Variants of a minibinder against a DksA/TraR zinc finger protein

The target was a zinc finger DksA/TraR C4-type domain-containing protein from Actinomycetes.

Target sequence: MSLDVTRVEPHPHEARQRLEHARRSRLAQLEALAGTGRTSEDHLLSEQRTAMERTLGEIEEAFTRVENGTYGTCLGCAKPIPAERLEILPYTRFCVACQRRAT

Starting binder sequence: STRVLEQRLPPSELPAFISELRRLLNSGINVPVRLIVDDDAEFLAAVYDGIMDAYDDSKEPVTLTVRLEHKGRVFAFERAK

Predicted starting complex, target first:
């Protein structure tokens, strides 16, 4: 393995591994919900499904950013997202400050 | 002797924890906090962000430390005096 000291950050293979893990986890959770939900009047399970599907969409967008070479840059302010934040939430679009403004 | 506040943080208690953390940061109390989060990455990120915001918003010199722990990973928070 060769170390590259260029401005390519974060490392693409580590980002893909984290994103794959997050995707597998969300798909497993979605499958579990499908096994427990009733078709009528189960509003809480519907909200949980919708939230997980939204997260899967964010994960797919993050994969696109890895492939485009823009992964790890805050979409709100264009500054680098802290590495620890990307370790915690690999599909995040925002740094801490911009995330607070978006919510 | 140094006392460590240790707790496991469920999602429903996050707002109260952050509110208490802000009070401690502004009071000058130096009690180490060890916070354990077992939930998913989205909740861990919310906890991380909340702690960061509380530290960034503090107007006093900060001596309080927080150790956020998740599945063997440790995130340490402290501020230069």
């Amino acid at each position: 393995m060769s170390l590259d000291v260029t401005r390519v950050e974060p490392h693409p293979h580590e980002a893909r591994q984290r994103l794959e893990h997050a995707r597998r986890s969300r798909l497993a959770q979605l499958e579990a919900l499908a096994g427990t939900g009733r078709t009528s009047e189960d509003h809480l399970l519907s909200e949980q499904r919708t939230a997980m599907e939204r997260t899967l969409g964010e994960i797919e967008e993050a994969f696109t950013r890895v492939e485009n070479g823009t992964y790890g840059t805050c979409l709100g302010c264009a500054k680098p997202i802290p590495a620890e934040r990307l370790e915690i939430l690999p599909y995040t679009r925002f740094c801490v400050a911009c995330q607070r403004r978006a919510t | 002797s140094t006392r460590v506040l240790e707790q496991r943080l469920p999602p429903s208690e996050l707002p109260a924890f952050i509110s208490e953390l802000r009070r401690l940061l502004n009071s000058g109390i130096n009690v180490p906090v060890r916070l354990i989060v077992d939930d998913d990455a989205e909740f861990l990120a919310a906890v991380y962000d909340g702690i960061m915001d509380a530290y960034d918003d503090s107007k006093e010199p900060v001596t309080l430390t927080v150790r956020l722990e998740h599945k063997g990973r440790v995130f340490a928070f402290e501020r230069a005096k």

Nothing was measured in a laboratory: the structures and the effect of each change were all computed predictions.

The first mutant changed alanine 45, in the binder's second helix, to glycine, and was predicted to weaken binding. Ala45 had rested against the target's Leu89, whereas the mutant could not be placed on the target with confidence. Glycine lacks the methyl group and tends to loosen helices, and either effect may have contributed.

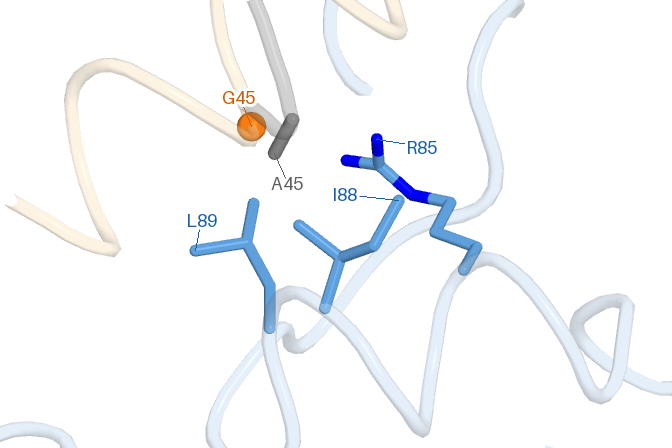
Alanine 45 to glycine, with the old side chain in gray, the new residue in orange, and target residues Arg85, Ile88 and Leu89 in blue. The close-ups each come from a single predicted structure, whose polar contacts are dashed; the discussion ignores those that don't recur across predictions.

Changing tyrosine 48 to histidine, one turn along the same helix, was predicted to be damaging. Tyr48 had formed a hydrogen bond to the target's Glu84 while lying against both Glu84 and Ile88. No reliable arrangement emerged for histidine, whose shorter, more polar side chain probably could not serve both partners.

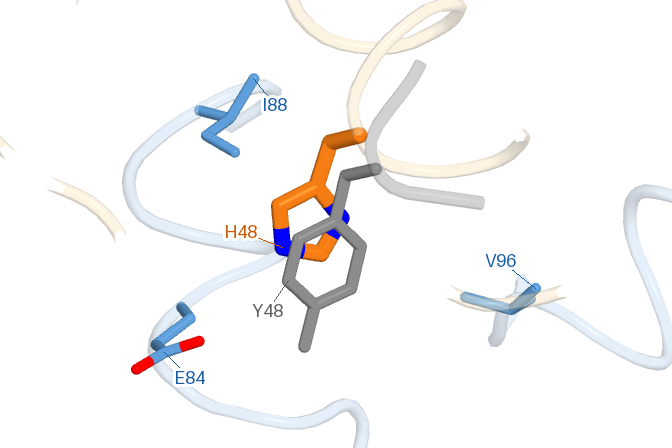
Tyrosine 48 to histidine, with target residues Glu84, Ile88 and Val96.

In the binder's fourth strand, arginine 73 to proline was predicted to weaken binding. Arg73 had made a salt bridge with the target's Glu87, and the mutant's contacts were uncertain. Proline removes both the positive charge and a backbone hydrogen bond donor, so the cost may have come from the lost ion pair or a disturbed strand.

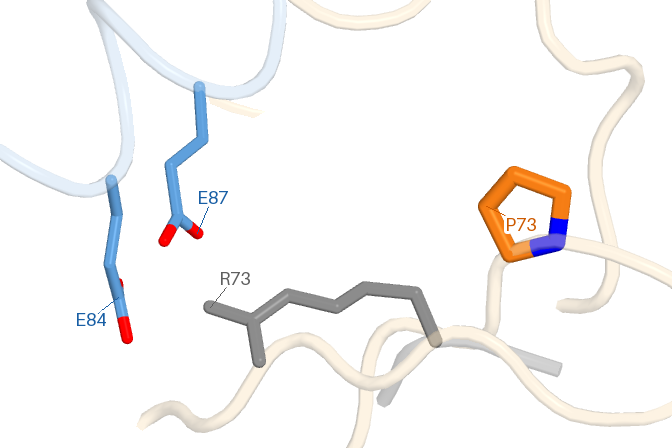
Arginine 73 to proline, with Glu84 and Glu87 of the target.

Alanine 45 to serine was a damaging change in the prediction. The alanine's contact with the target's Leu89 had been nonpolar, and no dependable picture of the serine complex was obtained. A hydroxyl group at this spot would plausibly have to shed water while gaining no hydrogen bond from the leucine side chain.

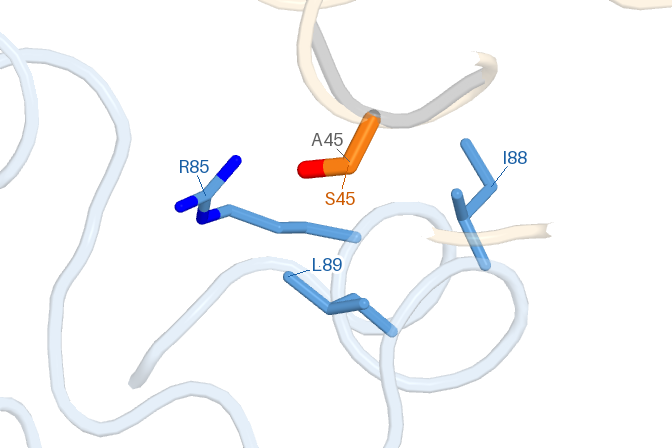
Alanine 45 to serine, with target residues Arg85, Ile88 and Leu89.

When glutamate 42, in the second helix, was changed to tryptophan, predicted binding weakened. Glu42 had hydrogen-bonded to the target's Thr55 and Tyr91 and leaned on Tyr91, although it also lay near the like charge of the target's Glu58. The mutant's position was unresolved. A bulky indole presumably could not replace a carboxylate as a hydrogen bond acceptor.

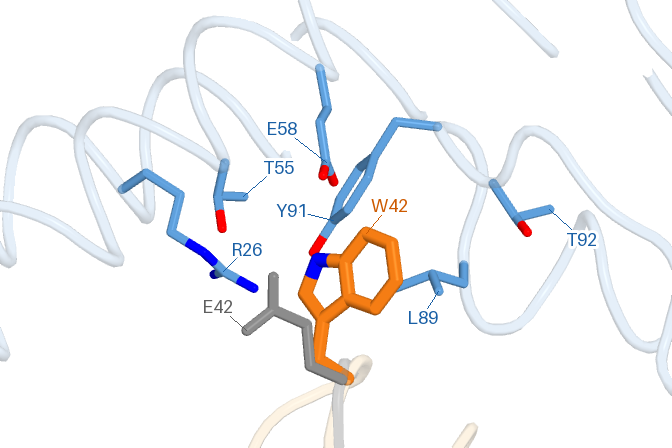
Glutamate 42 to tryptophan, with target residues including Arg26, Thr55, Glu58 and Tyr91.

The mutant carrying tyrosine 48 to valine was predicted to bind more weakly than the starting design. The tyrosine's contacts with the target's Glu84 and Ile88 gave way to no trustworthy alternative. Valine is short, has no hydroxyl and is less at home in a helix, so it seemed ill equipped to span those two residues.

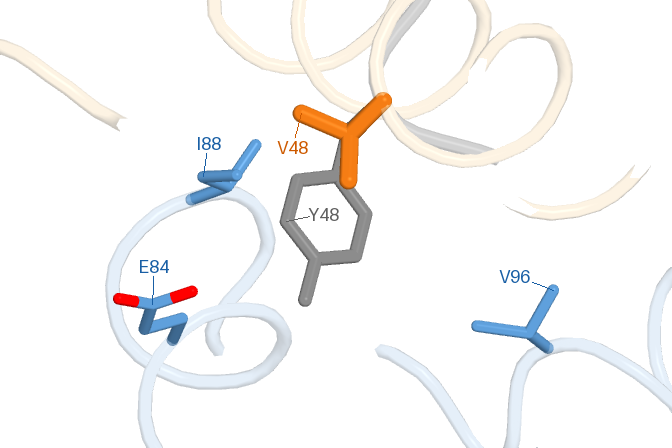
Tyrosine 48 to valine, with Glu84, Ile88 and Val96 of the target.

Leucine 44 to tyrosine, also in the second helix, was predicted to be damaging. Leu44 had been one of several binder side chains gathered around the target's Ile88. The mutant could not be positioned reliably, but a larger, rigid ring with a polar tip may have crowded this hydrophobic cluster.

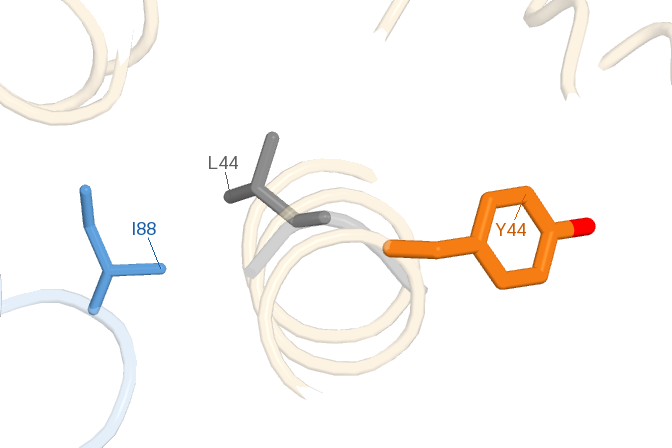
Leucine 44 to tyrosine, with the target's Ile88.

Farther along that helix, changing aspartate 53 to lysine was predicted to weaken binding. Asp53 had lain against the target's Arg100 and formed a salt bridge with it, while the lysine's contacts remained unknown. Repulsion was a likely cause, since the change put another positive charge near an arginine already close to the binder's Arg22.

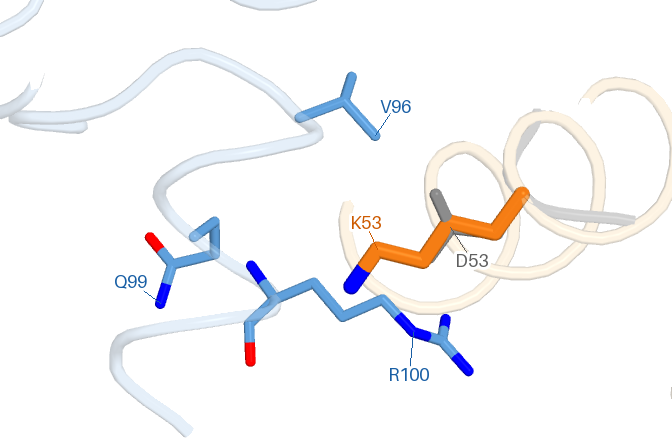
Aspartate 53 to lysine, with target residues Val96, Gln99 and Arg100.

At the neighboring position, methionine 52 to leucine came out as damaging in the prediction. Met52 had only grazed the target's Val96, and the mutant had no well-defined placement. So faint a contact did not explain the result, though a branched side chain might fit less easily than a flexible one.

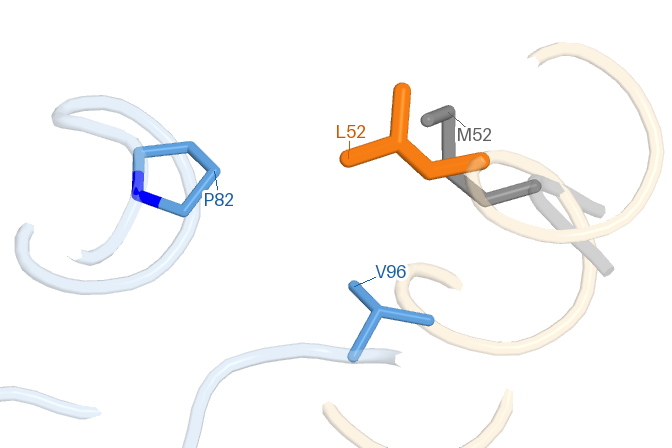
Methionine 52 to leucine, with Pro82 and Val96 of the target.

Alanine 45 to tryptophan was predicted to weaken binding. Where the alanine had met the target's Leu89, no credible fit was found for the much larger side chain. Together with the glycine and serine mutants, this suggested a close approach between the proteins that suited a methyl group and left little spare room.

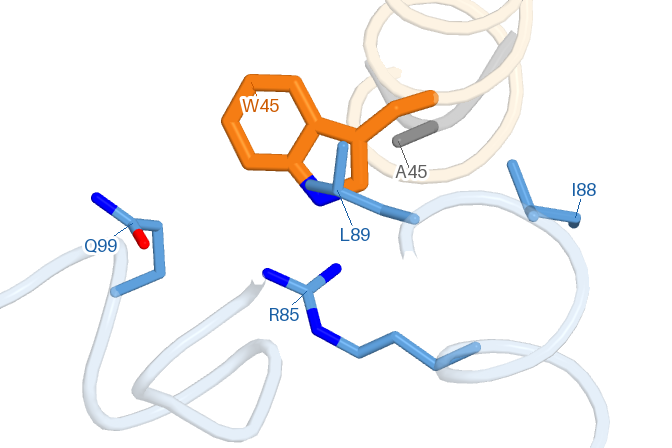
Alanine 45 to tryptophan, with target residues Arg85, Ile88, Leu89 and Gln99.

For aspartate 49 to serine, in the second helix, the predicted effect was damaging. Asp49 had formed a salt bridge with the target's Arg85 and touched its Val96. The serine's contacts could not be established, but a shorter, neutral side chain would be expected to give up the attraction to the arginine.

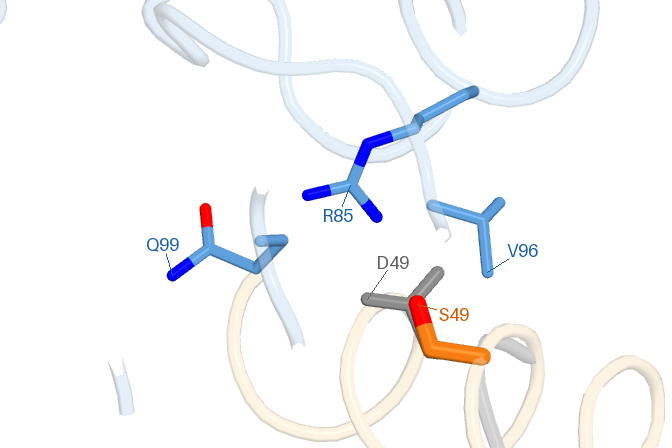
Aspartate 49 to serine, with target residues Arg85, Val96 and Gln99.

Changing glutamate 42 to phenylalanine weakened predicted binding. A phenyl ring can in principle stack with a residue such as the target's Tyr91, yet no convincing complex emerged. It also has no polar atoms with which to replace the glutamate's hydrogen bonds to Thr55 and Tyr91, which may account for the loss.

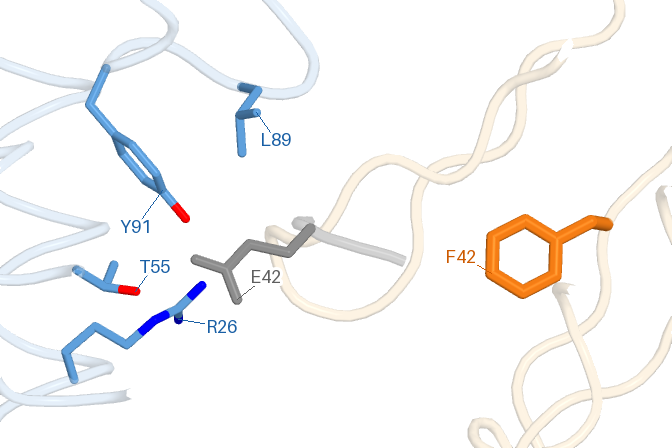
Glutamate 42 to phenylalanine, with target residues Arg26, Thr55, Leu89 and Tyr91.

Aspartate 49 to methionine was predicted to be damaging. Methionine might have preserved the contact with the target's Val96, but it could not form the salt bridge to Arg85, and its placement stayed uncertain. With both a small polar and a long nonpolar replacement faring worse, the negative charge appeared to be what mattered.

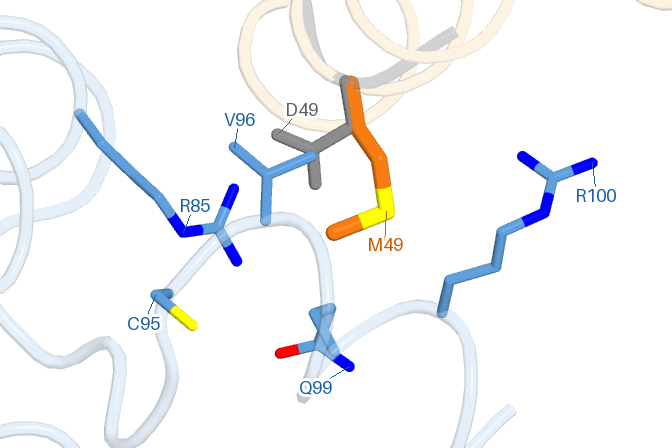
Aspartate 49 to methionine, with target residues including Arg85, Val96 and Arg100.

With tyrosine 48 changed to asparagine, binding was predicted to weaken. The model offered no firm replacement for the tyrosine's contacts with the target's Glu84 and Ile88. An amide can donate a hydrogen bond but has neither the reach nor the surface of a phenol ring. As with histidine and valine, supplying only part of tyrosine's chemistry seemed insufficient.

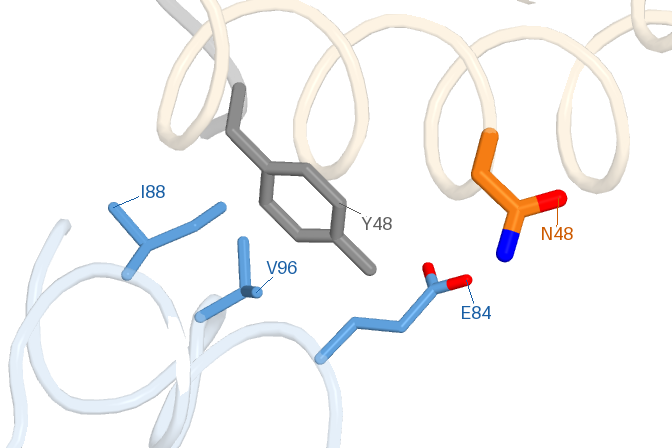
Tyrosine 48 to asparagine, with target residues Glu84, Ile88 and Val96.

Glutamate 42 to glutamine was predicted to be a damaging change. Glutamine has nearly the same shape and could in principle still hydrogen-bond to the target's Thr55 and Tyr91, but the mutant found no clear position. Tryptophan, phenylalanine and glutamine all removed the carboxylate, suggesting that this group was worth keeping despite the nearby Glu58 of the target.

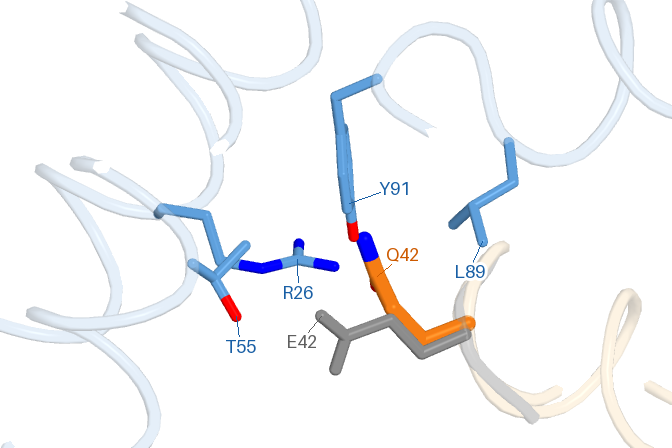
Glutamate 42 to glutamine, with Arg26, Thr55, Leu89 and Tyr91 of the target.

In the binder's first helix, serine 19 to glutamate was predicted to be tolerated, with about the same result as the starting design. Neither residue made a lasting contact with the target, which probably explained why the added charge mattered so little. The change was not kept, and the starting sequence remained the best design so far.

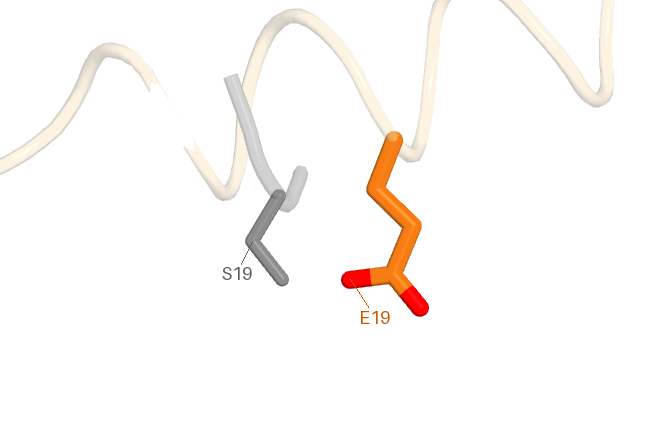
Serine 19 to glutamate, with no target residue near enough to be drawn.

Changing alanine 41 to methionine, in the second helix, was predicted to strengthen binding greatly. Ala41 had only brushed the target's Ile88 and Leu89, whereas Met41 settled against Ile88. Contacts also appeared elsewhere: the binder's Tyr48 met the target's Val96, and Phe75 and Phe77, in the binder's fourth strand, met the target's Glu87 and Glu84, respectively. The longer, flexible, nonpolar side chain probably filled space beside Ile88 and helped the whole binding face sit more closely. This mutant became the best design so far, and Met41 was carried forward.

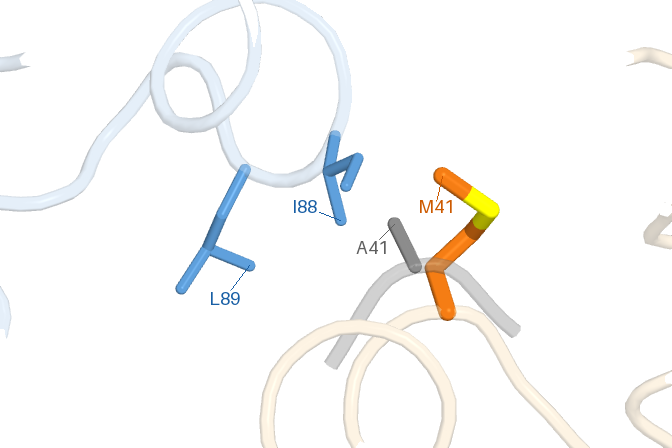
Alanine 41 to methionine, with target residues Ile88 and Leu89.

Aspartate 53 to asparagine, made in the Met41 design, was predicted to be advantageous relative to that design. There, Asp53 had lain against the target's Arg100 without the salt bridge seen at the start, and Asn53 kept the same contact. A neutral residue of similar size thus had no ion pair to lose, and presumably avoided the repulsion proposed for lysine. The contacts at this position did not explain the gain itself. The change was kept.

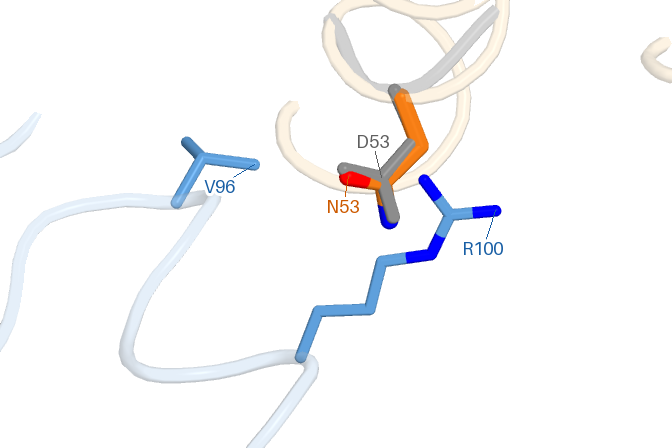
Aspartate 53 to asparagine, with target residues Val96 and Arg100.

The best design overall combined alanine 41 to methionine with aspartate 53 to asparagine. It was predicted to be far better than the start, and its interface was modelled with confidence.

Final binder sequence: STRVLEQRLPPSELPAFISELRRLLNSGINVPVRLIVDDDMEFLAAVYDGIMNAYDDSKEPVTLTVRLEHKGRVFAFERAK

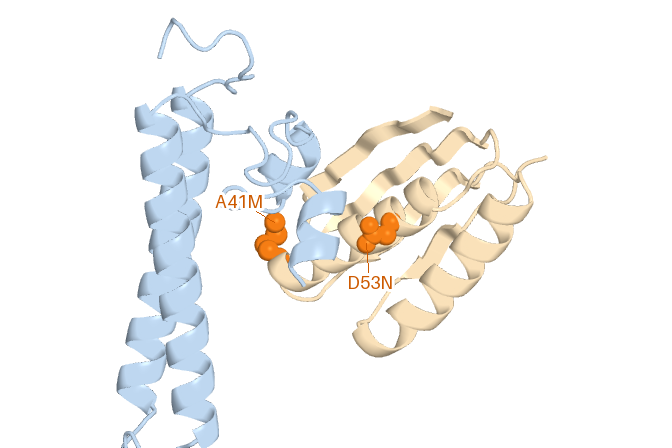
The whole final complex, with the target in pale blue, the binder in pale orange, and the changed side chains Met41 and Asn53 as orange spheres.

Taken together, the predictions favored a binder that laid a helix and a strand over the target's hydrophobic residues Ile88, Leu89 and Val96. Ile88 was the center, surrounded by the binder's Met41, Leu44, Tyr48 and Phe75. The preferred size differed by position: a long nonpolar side chain at 41, leucine over tyrosine at 44, a small alanine at 45 against Leu89, and methionine over leucine at 52 against Val96. At 48, tyrosine was favored, offering both a broad ring and a hydrogen bond to the target's Glu84.

Around this core, the predictions favored complementary charges. The binder's Asp49 paired with the target's Arg85, and in the final design Glu42 paired with the target's Arg26 while hydrogen-bonding to Tyr91. The binder's Asp57 and Arg79 formed further salt bridges with the target's Arg100 and Glu84, respectively, though neither position was varied. At 53, neutral asparagine was preferred in the presence of Met41. The changes to avoid, by these predictions, were removing the carboxylate at 42 or 49, shrinking Tyr48, putting glycine or a polar or bulky residue at 45, placing a positive charge at 53, and introducing proline into the strand at 73.